Variants of a nanobody against a Streptomyces ATP-binding protein

The target was an ATP-binding protein from Streptomyces: MTTTVLDQSLSRIGWPGAAAREATRAFLARAARLRAPARDGSMDDVLLVVAELVANAIRHTDGPSSLHLELLDDAVDVCVSDPSPRPPEPRTPRTDGTGGWGWFMIQRLATHIRIRPAAGGGKIICAELPW

The starting nanobody, numbered sequentially along its chain, was: EVQLVESGGGLVQPGGSLTLSCAASGFTISNLVMAWYRQAPGKKRELVAGIYRSRLQYYMDSVKGRFTISRDNAKNSVYLQMNSLRAEDTAVYYCAAYDFLSTSGGGDTYYWGQGTLVTVSS

Structure prediction before any mutation:
């Protein structure tokens, strides 16, 4: 069993989503060599979930957030720490074209979502995606 | 130069059918959310349907069971099959693409087409 854990400090300077995506892509390439993804598009689905969870954390705080990735027996687990206790955005995309697709897709792509309080007053959002 | 070009709009009687097409050029649609929006004169734009890959679909309540969104990766195109059309479906229909994974710029990017007019006359 070779499980890789990634932690990153996130920043609103530049594109911290891009850094998280590149780290996630590297992790998933290694995971795929250990165990092939469950289906076509699994890598892109994980990347999408990481991108949206990171963007949500940065959007709501100026403080650091962390990213944790883990390969499990039949899944990849994505956890993002967010200093804000504010719950995620509404379940449906906004009708006016201003976005809102992210949480809608996370809810449909993940097999399990859990949100728990973090030490220091924020939250941790975790999503398991098929692998 | 990124473009989305809609086609297939026209005049149709209530109960009729139309297929809208949206062809993308300058980028590949396979990993994007593709969506159809519509806007009637004097009204706010509204989301009609969306698709991510071939399996995650969204429909507004008033079109469920009547409209089907689909895509064809070989043609880099997305479609909206509209059946059982009603007068209230009259609008300019816009194709849109939403790119979560873009590494250019400082955020999520929407691309929009110029629209195609659908008129359902009673």
């Amino acid at each position: 069993m070779t499980t890789t854990v990634l932690d990153q400090s996130l920043s609103r300077i530049g594109w911290p989503g891009a850094a998280a995506r590149e780290a996630t892509r590297a992790f998933l390439a290694r995971a795929a060599r250990l165990r092939a993804p469950a289906r076509d598009g699994s890598m892109d689905d994980v990347l999408l979930v990481v991108a949206e969870l990171v963007a949500n954390a940065i959007r709501h705080t100026d403080g650091p957030s962390s990213l944790h990735l883990e390969l499990l027996d039949d899944a990849v687990d994505v956890c993002v720490s967010d200093p804000s206790p504010r719950p995620p955005e509404p379940r449906t995309p906004r009708t006016d074209g201003t976005g809102g697709w992210g949480w809608f897709m996370i809810q449909r792509l993940a097999t399990h979502i859990r949100i728990r309080p973090a030490a220091g007053g924020g939250k941790i959002i975790c999503a398991e995606l098929p692998w | 130069e990124v473009q989305l070009v809609e086609s297939g709009g026209g005049l149709v009687q209530p109960g009729g059918s139309l297929t809208l097409s949206c062809a993308a050029s300058g980028f590949t649609i396979s990993n994007l959310v593709m969506a159809w929006y519509r806007q009637a004169p004097g009204k706010k734009r509204e989301l009609v349907a969306g698709i991510y890959r071939s399996r995650l679909q969204y429909y507004m309540d008033s079109v469920k069971g009547r409209f089907t969104i689909s895509r064809d990766n070989a043609k880099n195109s997305v479609y909206l099959q509209m059946n059982s059309l009603r007068a209230e479906d009259t609008a300019v229909y816009y194709c849109a693409a939403y790119d979560f994974l873009s590494t250019s710029g400082g955020g999520d990017t929407y691309y929009w087409g110029q629209g195609t007019l659908v008129t359902v006359s009673s």

Every structure, and every gain, loss or retention of binding, was computed rather than measured.

The nanobody change L101I left predicted binding about the same and was not kept. In CDR3, L101 had rested against target L47, whereas I101 only grazed target A51. That leucine contact therefore seemed to contribute little.

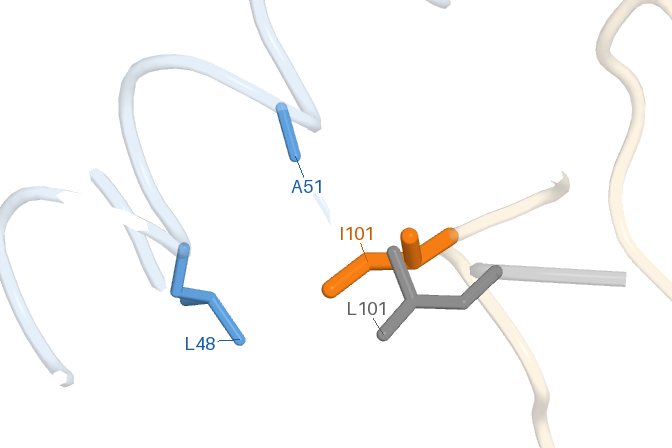
Nanobody L101I near target L48 and A51, with the old side chain in gray, the new one in orange and target residues in blue. The close-ups each come from a single predicted structure, whose polar contacts are dashed; the text counts only contacts that most of the models share.

The Y52R variant was predicted to bind far worse. Y52, in CDR2, had hydrogen-bonded to target D45 while lying against the helical target residues L48, M105 and L109. With arginine, the nanobody could not be placed reliably. Although arginine can pair with aspartate, its charge was probably ill suited to the nonpolar surface that the ring had covered.

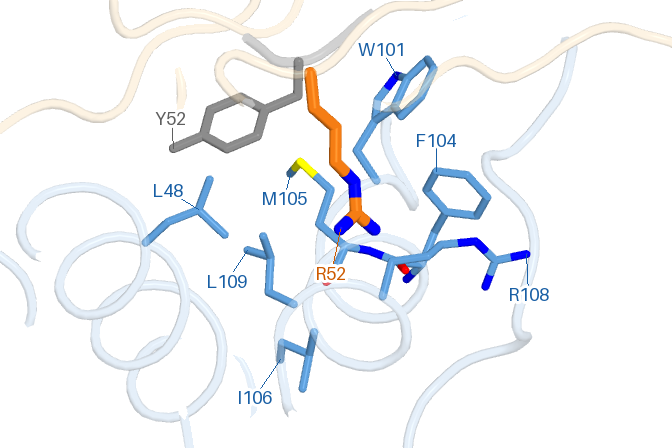
Nanobody Y52R among target residues including L48, W101, M105 and L109.

R55Y+L56I ranked higher and became the working design. In CDR2, R55 had formed a salt bridge with target D45 but lay near the positive target R39. Y55 hydrogen-bonded to D45 and packed against R39, plausibly relieving repulsion. I56 retained the contacts with target R108 and L109 and added F104 and M105, while nanobody L101 reached target D44. The gain could not be assigned to either change alone.

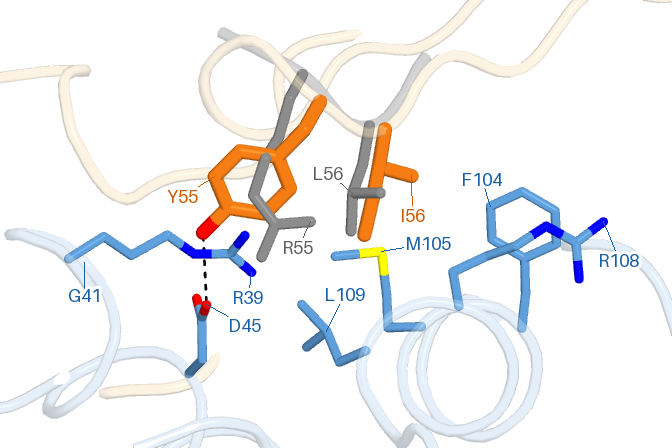
Nanobody R55Y+L56I with target R39, D45, F104, M105, R108 and L109.

V33I+I56L was predicted to diminish binding and was set aside. The CDR1 residue at 33 still touched target W101 and M105, and position 56 also kept its partners. Elsewhere, nanobody L47 lost its backbone hydrogen bond to target T95, and nanobody F100 lost contact with target W101 and M105. These indirect losses may have outweighed a new hydrogen bond from nanobody Y110 to target W101.

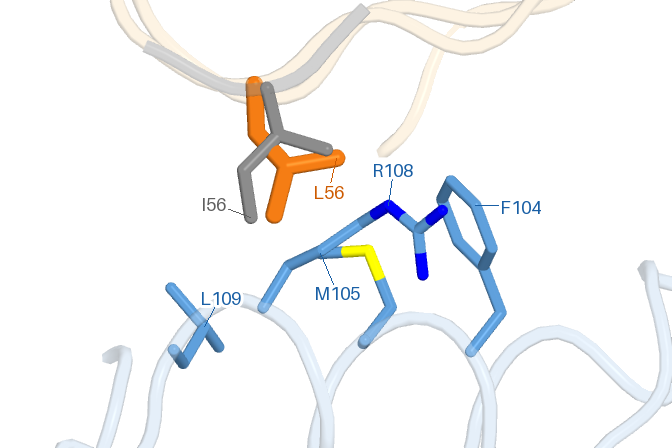
Nanobody I56L beside target F104, M105, R108 and L109.

With Y52R+Q57T, the nanobody ranked far lower. No dependable model of the complex emerged, so the new contacts were unknown. Q57, in CDR2, had only skimmed target F104, and the replacement of Y52, already damaging alone, was probably enough to account for the result.

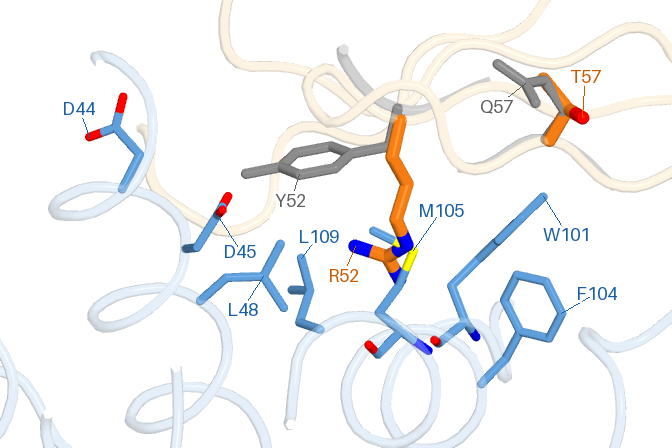
Nanobody Y52R+Q57T with target D45, L48, F104, M105 and L109.

Q57Y was predicted to bind about as well as the working design and was not adopted. Like glutamine, tyrosine made only glancing contact with target F104, so the larger ring found little to cover. Nanobody F100 and L101 lost their respective contacts with target M105 and D44 at no evident cost.

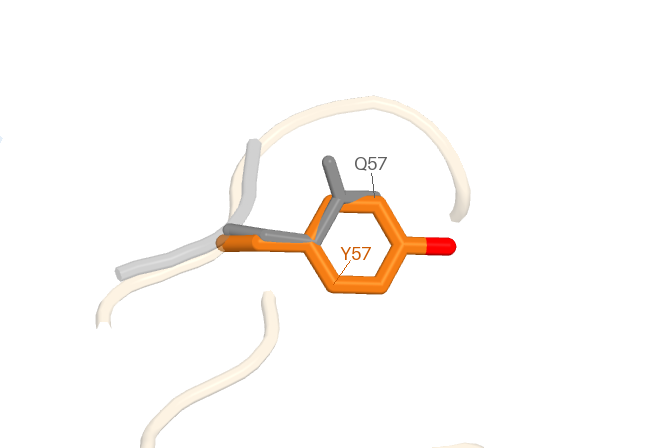
Nanobody Q57Y, with no target residue near enough to be drawn.

R53G+I56L held roughly the same rank, and the working design stayed as it was. Glycine removed the salt bridges from CDR2 residue R53 to target D44 and D45, and the nanobody shifted on the target. Its Y52 exchanged target D45 and L48 for W101 and F104, its V33 left target M105, and its framework R45 hydrogen-bonded to the backbone of target D96. The new contacts may have compensated for those lost.

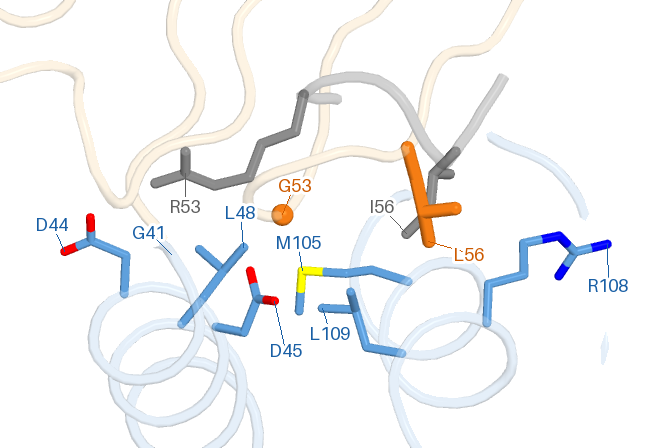
Nanobody R53G+I56L near target D44, D45, L48, R108 and L109.

For V33I+Y55R, predicted binding was essentially unchanged, and neither change was retained. I33 added target L48 to its contacts with W101 and M105. R55 recovered the salt bridge with target D45, along with the unfavorable proximity to target R39. In CDR3, F100 lost packing, while L101, S102 and Y110 gained hydrogen bonds to target R25, R21 and W101, respectively. Either tyrosine at 55 offered little advantage over arginine, or the other adjustments masked its loss.

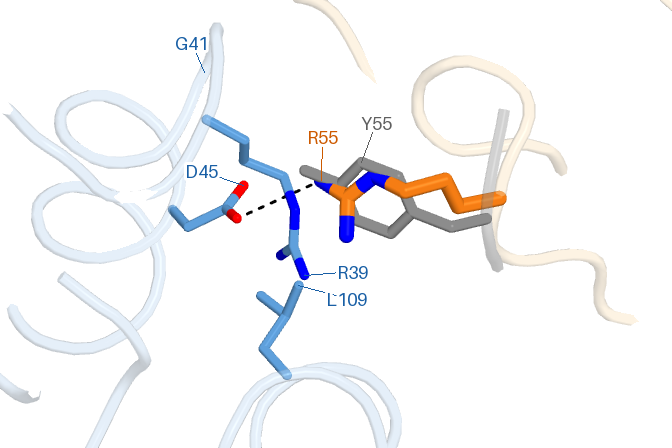
Nanobody Y55R with target R39, G41, D45 and L109.

Y58D+F100I was predicted to diminish binding sharply. In CDR2, Y58 had covered target T92, P93, W101 and F104, of which aspartate kept only F104. In CDR3, F100 had spanned target L48, E52, W101, G102 and M105, but isoleucine reached only L48 and M105. Nanobody I56 also parted from target F104. The loss of broad aromatic packing was a likely cause, although the contributions of the two rings were not separated.

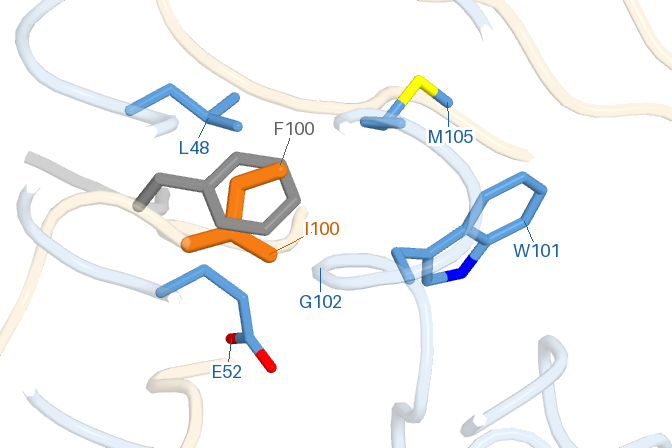
Nanobody F100I amid target L48, E52, W101, G102 and M105.

L101I, now made in the design carrying Y55 and I56, again ranked about level and was dropped. Leucine had packed against target D44 and L47, while isoleucine merely brushed target R21, D44 and L48. Nanobody Y52 gained packing against target D45. Close side-chain contact at 101 again appeared dispensable.

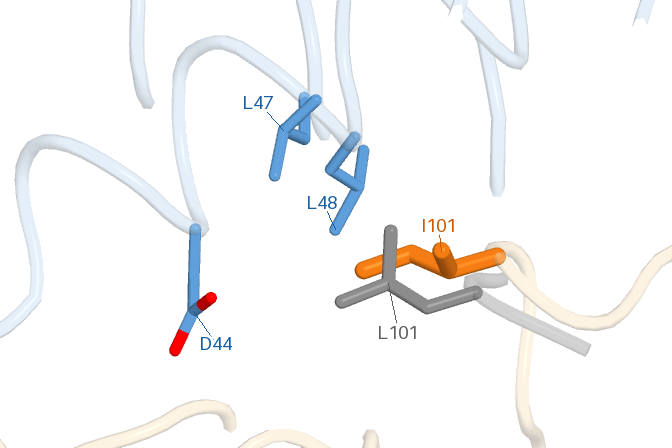
Nanobody L101I next to target D44, L47 and L48.

The Y52M+D108R variant was predicted to bind much worse. M52 touched target F104 and M105 but lacked the tyrosine's hydrogen bond to D45 and its packing against L48 and L109. Nearby, nanobody Y55 lost target R39 and D45. In CDR3, replacing D108 turned a like-charge approach to target E52 into a salt bridge, but put the new arginine near target R59. Disruption of CDR2 seemed a likely cause, though the new repulsion could have contributed.

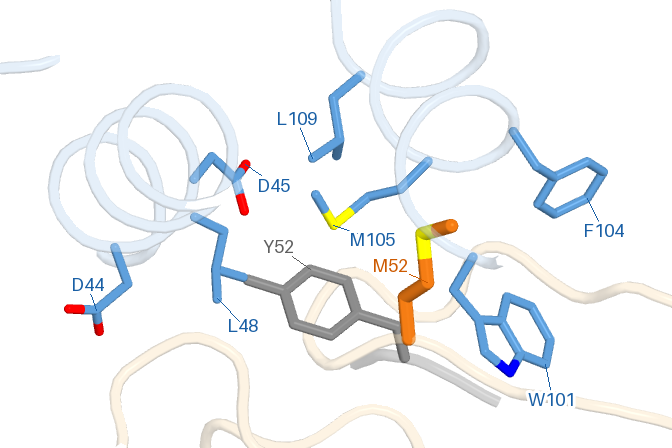
Nanobody Y52M with target D45, L48, F104, M105 and L109.

Y52R+R53F ranked much lower than the working design. It removed both the tyrosine that met target D45, L48, M105 and L109 and the arginine that paired with target D44 and D45. As with the other Y52R variants, the binding geometry remained uncertain, so little could be inferred about phenylalanine at 53.

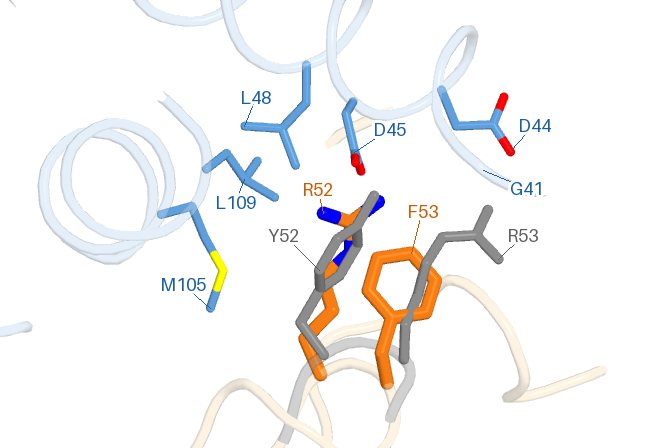
Nanobody Y52R+R53F near target D44, D45, L48, M105 and L109.

A35E+Y98I brought a large fall in predicted binding. Y98, in CDR3, had lain against target W101, whereas I98 made no consistent contact. At CDR1 position 35, glutamate, like alanine, scarcely reached that tryptophan. Nanobody V33 also lost target W101, and nanobody L47 and R53 lost their bonds to target T95 and D45, respectively. Removing a ring, introducing a charge beside the tryptophan, or both may have disturbed this region.

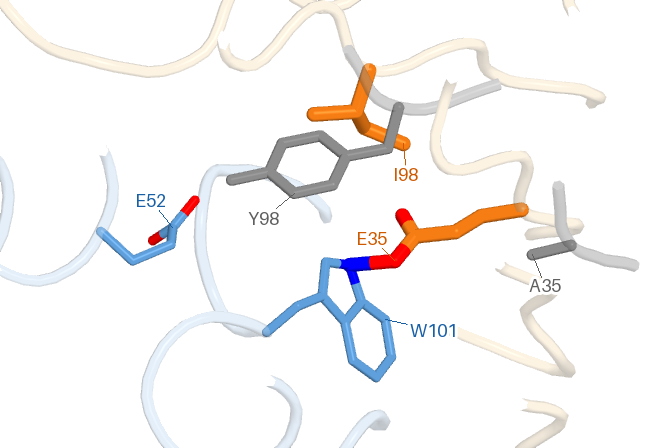
Nanobody A35E+Y98I with target E52 and W101.

D108P was predicted to boost binding and joined Y55 and I56 in the working design. Nanobody D108 had sat close to target E52, while the uncharged proline only lightly touched target R21. Nanobody S102 gained a backbone hydrogen bond to target R21, and nanobody N31 and Y55 gained packing against target D44 and D45, respectively. In exchange, nanobody R53 lost its salt bridge to target D45, and nanobody F100 left target E52 and W101. Unlike arginine, proline plausibly removed one repulsion without creating another, and it may also have stiffened CDR3.

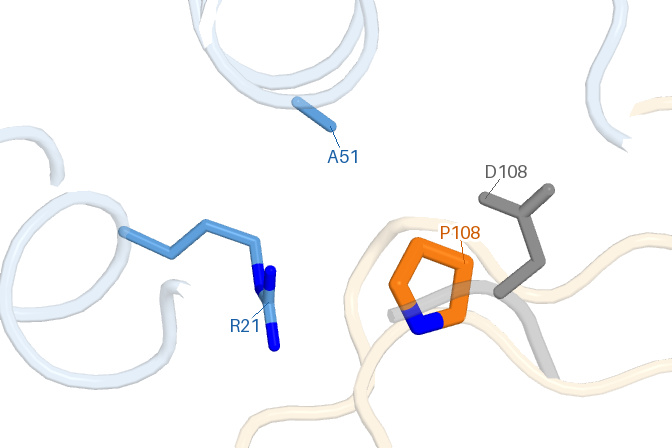
Nanobody D108P beside target R21 and A51.

I56L+Q57E was predicted to bind better and was carried forward. L56 kept target F104, M105, R108 and L109 and additionally reached W101. E57 made only marginal contact with target F104 and R108, though attraction to that arginine may have helped. Nanobody V33 and Y98 gained target L48, and framework Y37 hydrogen-bonded to the backbone of target G99, while nanobody N31 and Y52 lost target D44 and M105, respectively. I56L had also appeared in lower-ranked and level variants, which hinted at a role for E57, but neither change was tested alone.

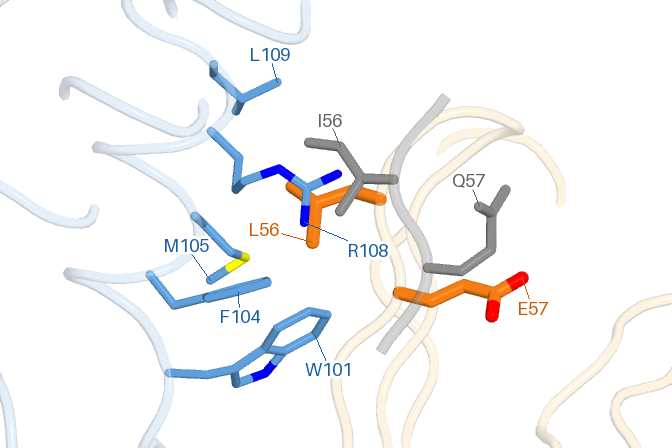
Nanobody I56L+Q57E with target W101, F104, M105, R108 and L109.

The best design overall carried R55Y+Q57E+D108P, with position 56 returned to leucine. Its interface was modelled with confidence, and it was predicted to bind far better than the starting nanobody. Its sequence was: EVQLVESGGGLVQPGGSLTLSCAASGFTISNLVMAWYRQAPGKKRELVAGIYRSYLEYYMDSVKGRFTISRDNAKNSVYLQMNSLRAEDTAVYYCAAYDFLSTSGGGPTYYWGQGTLVTVSS

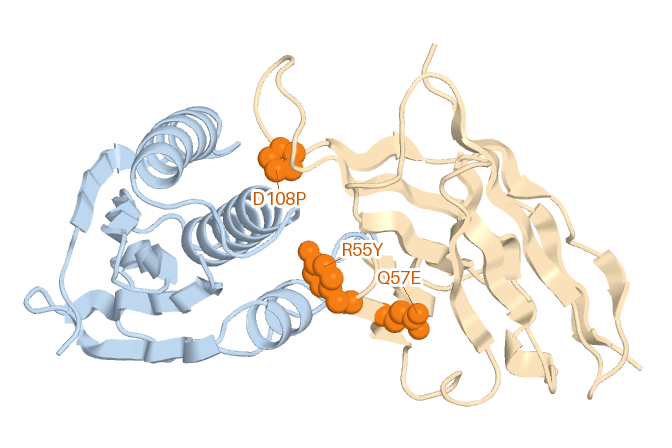
The whole final complex, with the target in pale blue, the nanobody in pale orange and side chains that differ from the start as orange spheres.

Taken together, the predictions favored aromatic and aliphatic side chains over the nonpolar surface formed by target L48, W101, F104, M105 and L109. The clearest preference was for tyrosine at nanobody position 52, where it combined packing with a hydrogen bond to target D45. Nanobody Y58, Y98 and F100 also appeared worth keeping as aromatics, although that evidence came from paired changes. Nanobody V33 and L56 supplied aliphatic packing, with no consistent preference between leucine and isoleucine at 56. Nanobody Y37, L47, Y110 and W112 held the target loop from T98 to W101, and the CDR3 backbone hydrogen-bonded to target R21 and R25.

Around this core, the predictions favored nanobody residues compatible with the neighboring charges: tyrosine at 55 between target R39 and D45, glutamate at 57 near target R108 and, best supported by a single change, proline at 108 in place of an acid near target E52. Nanobody positions 53 and 101 tolerated glycine and isoleucine, respectively, the former in a paired change with a shifted pose. The predictions argued most clearly against arginine at 52, and more broadly against combinations that traded the central aromatic rings for smaller or charged side chains.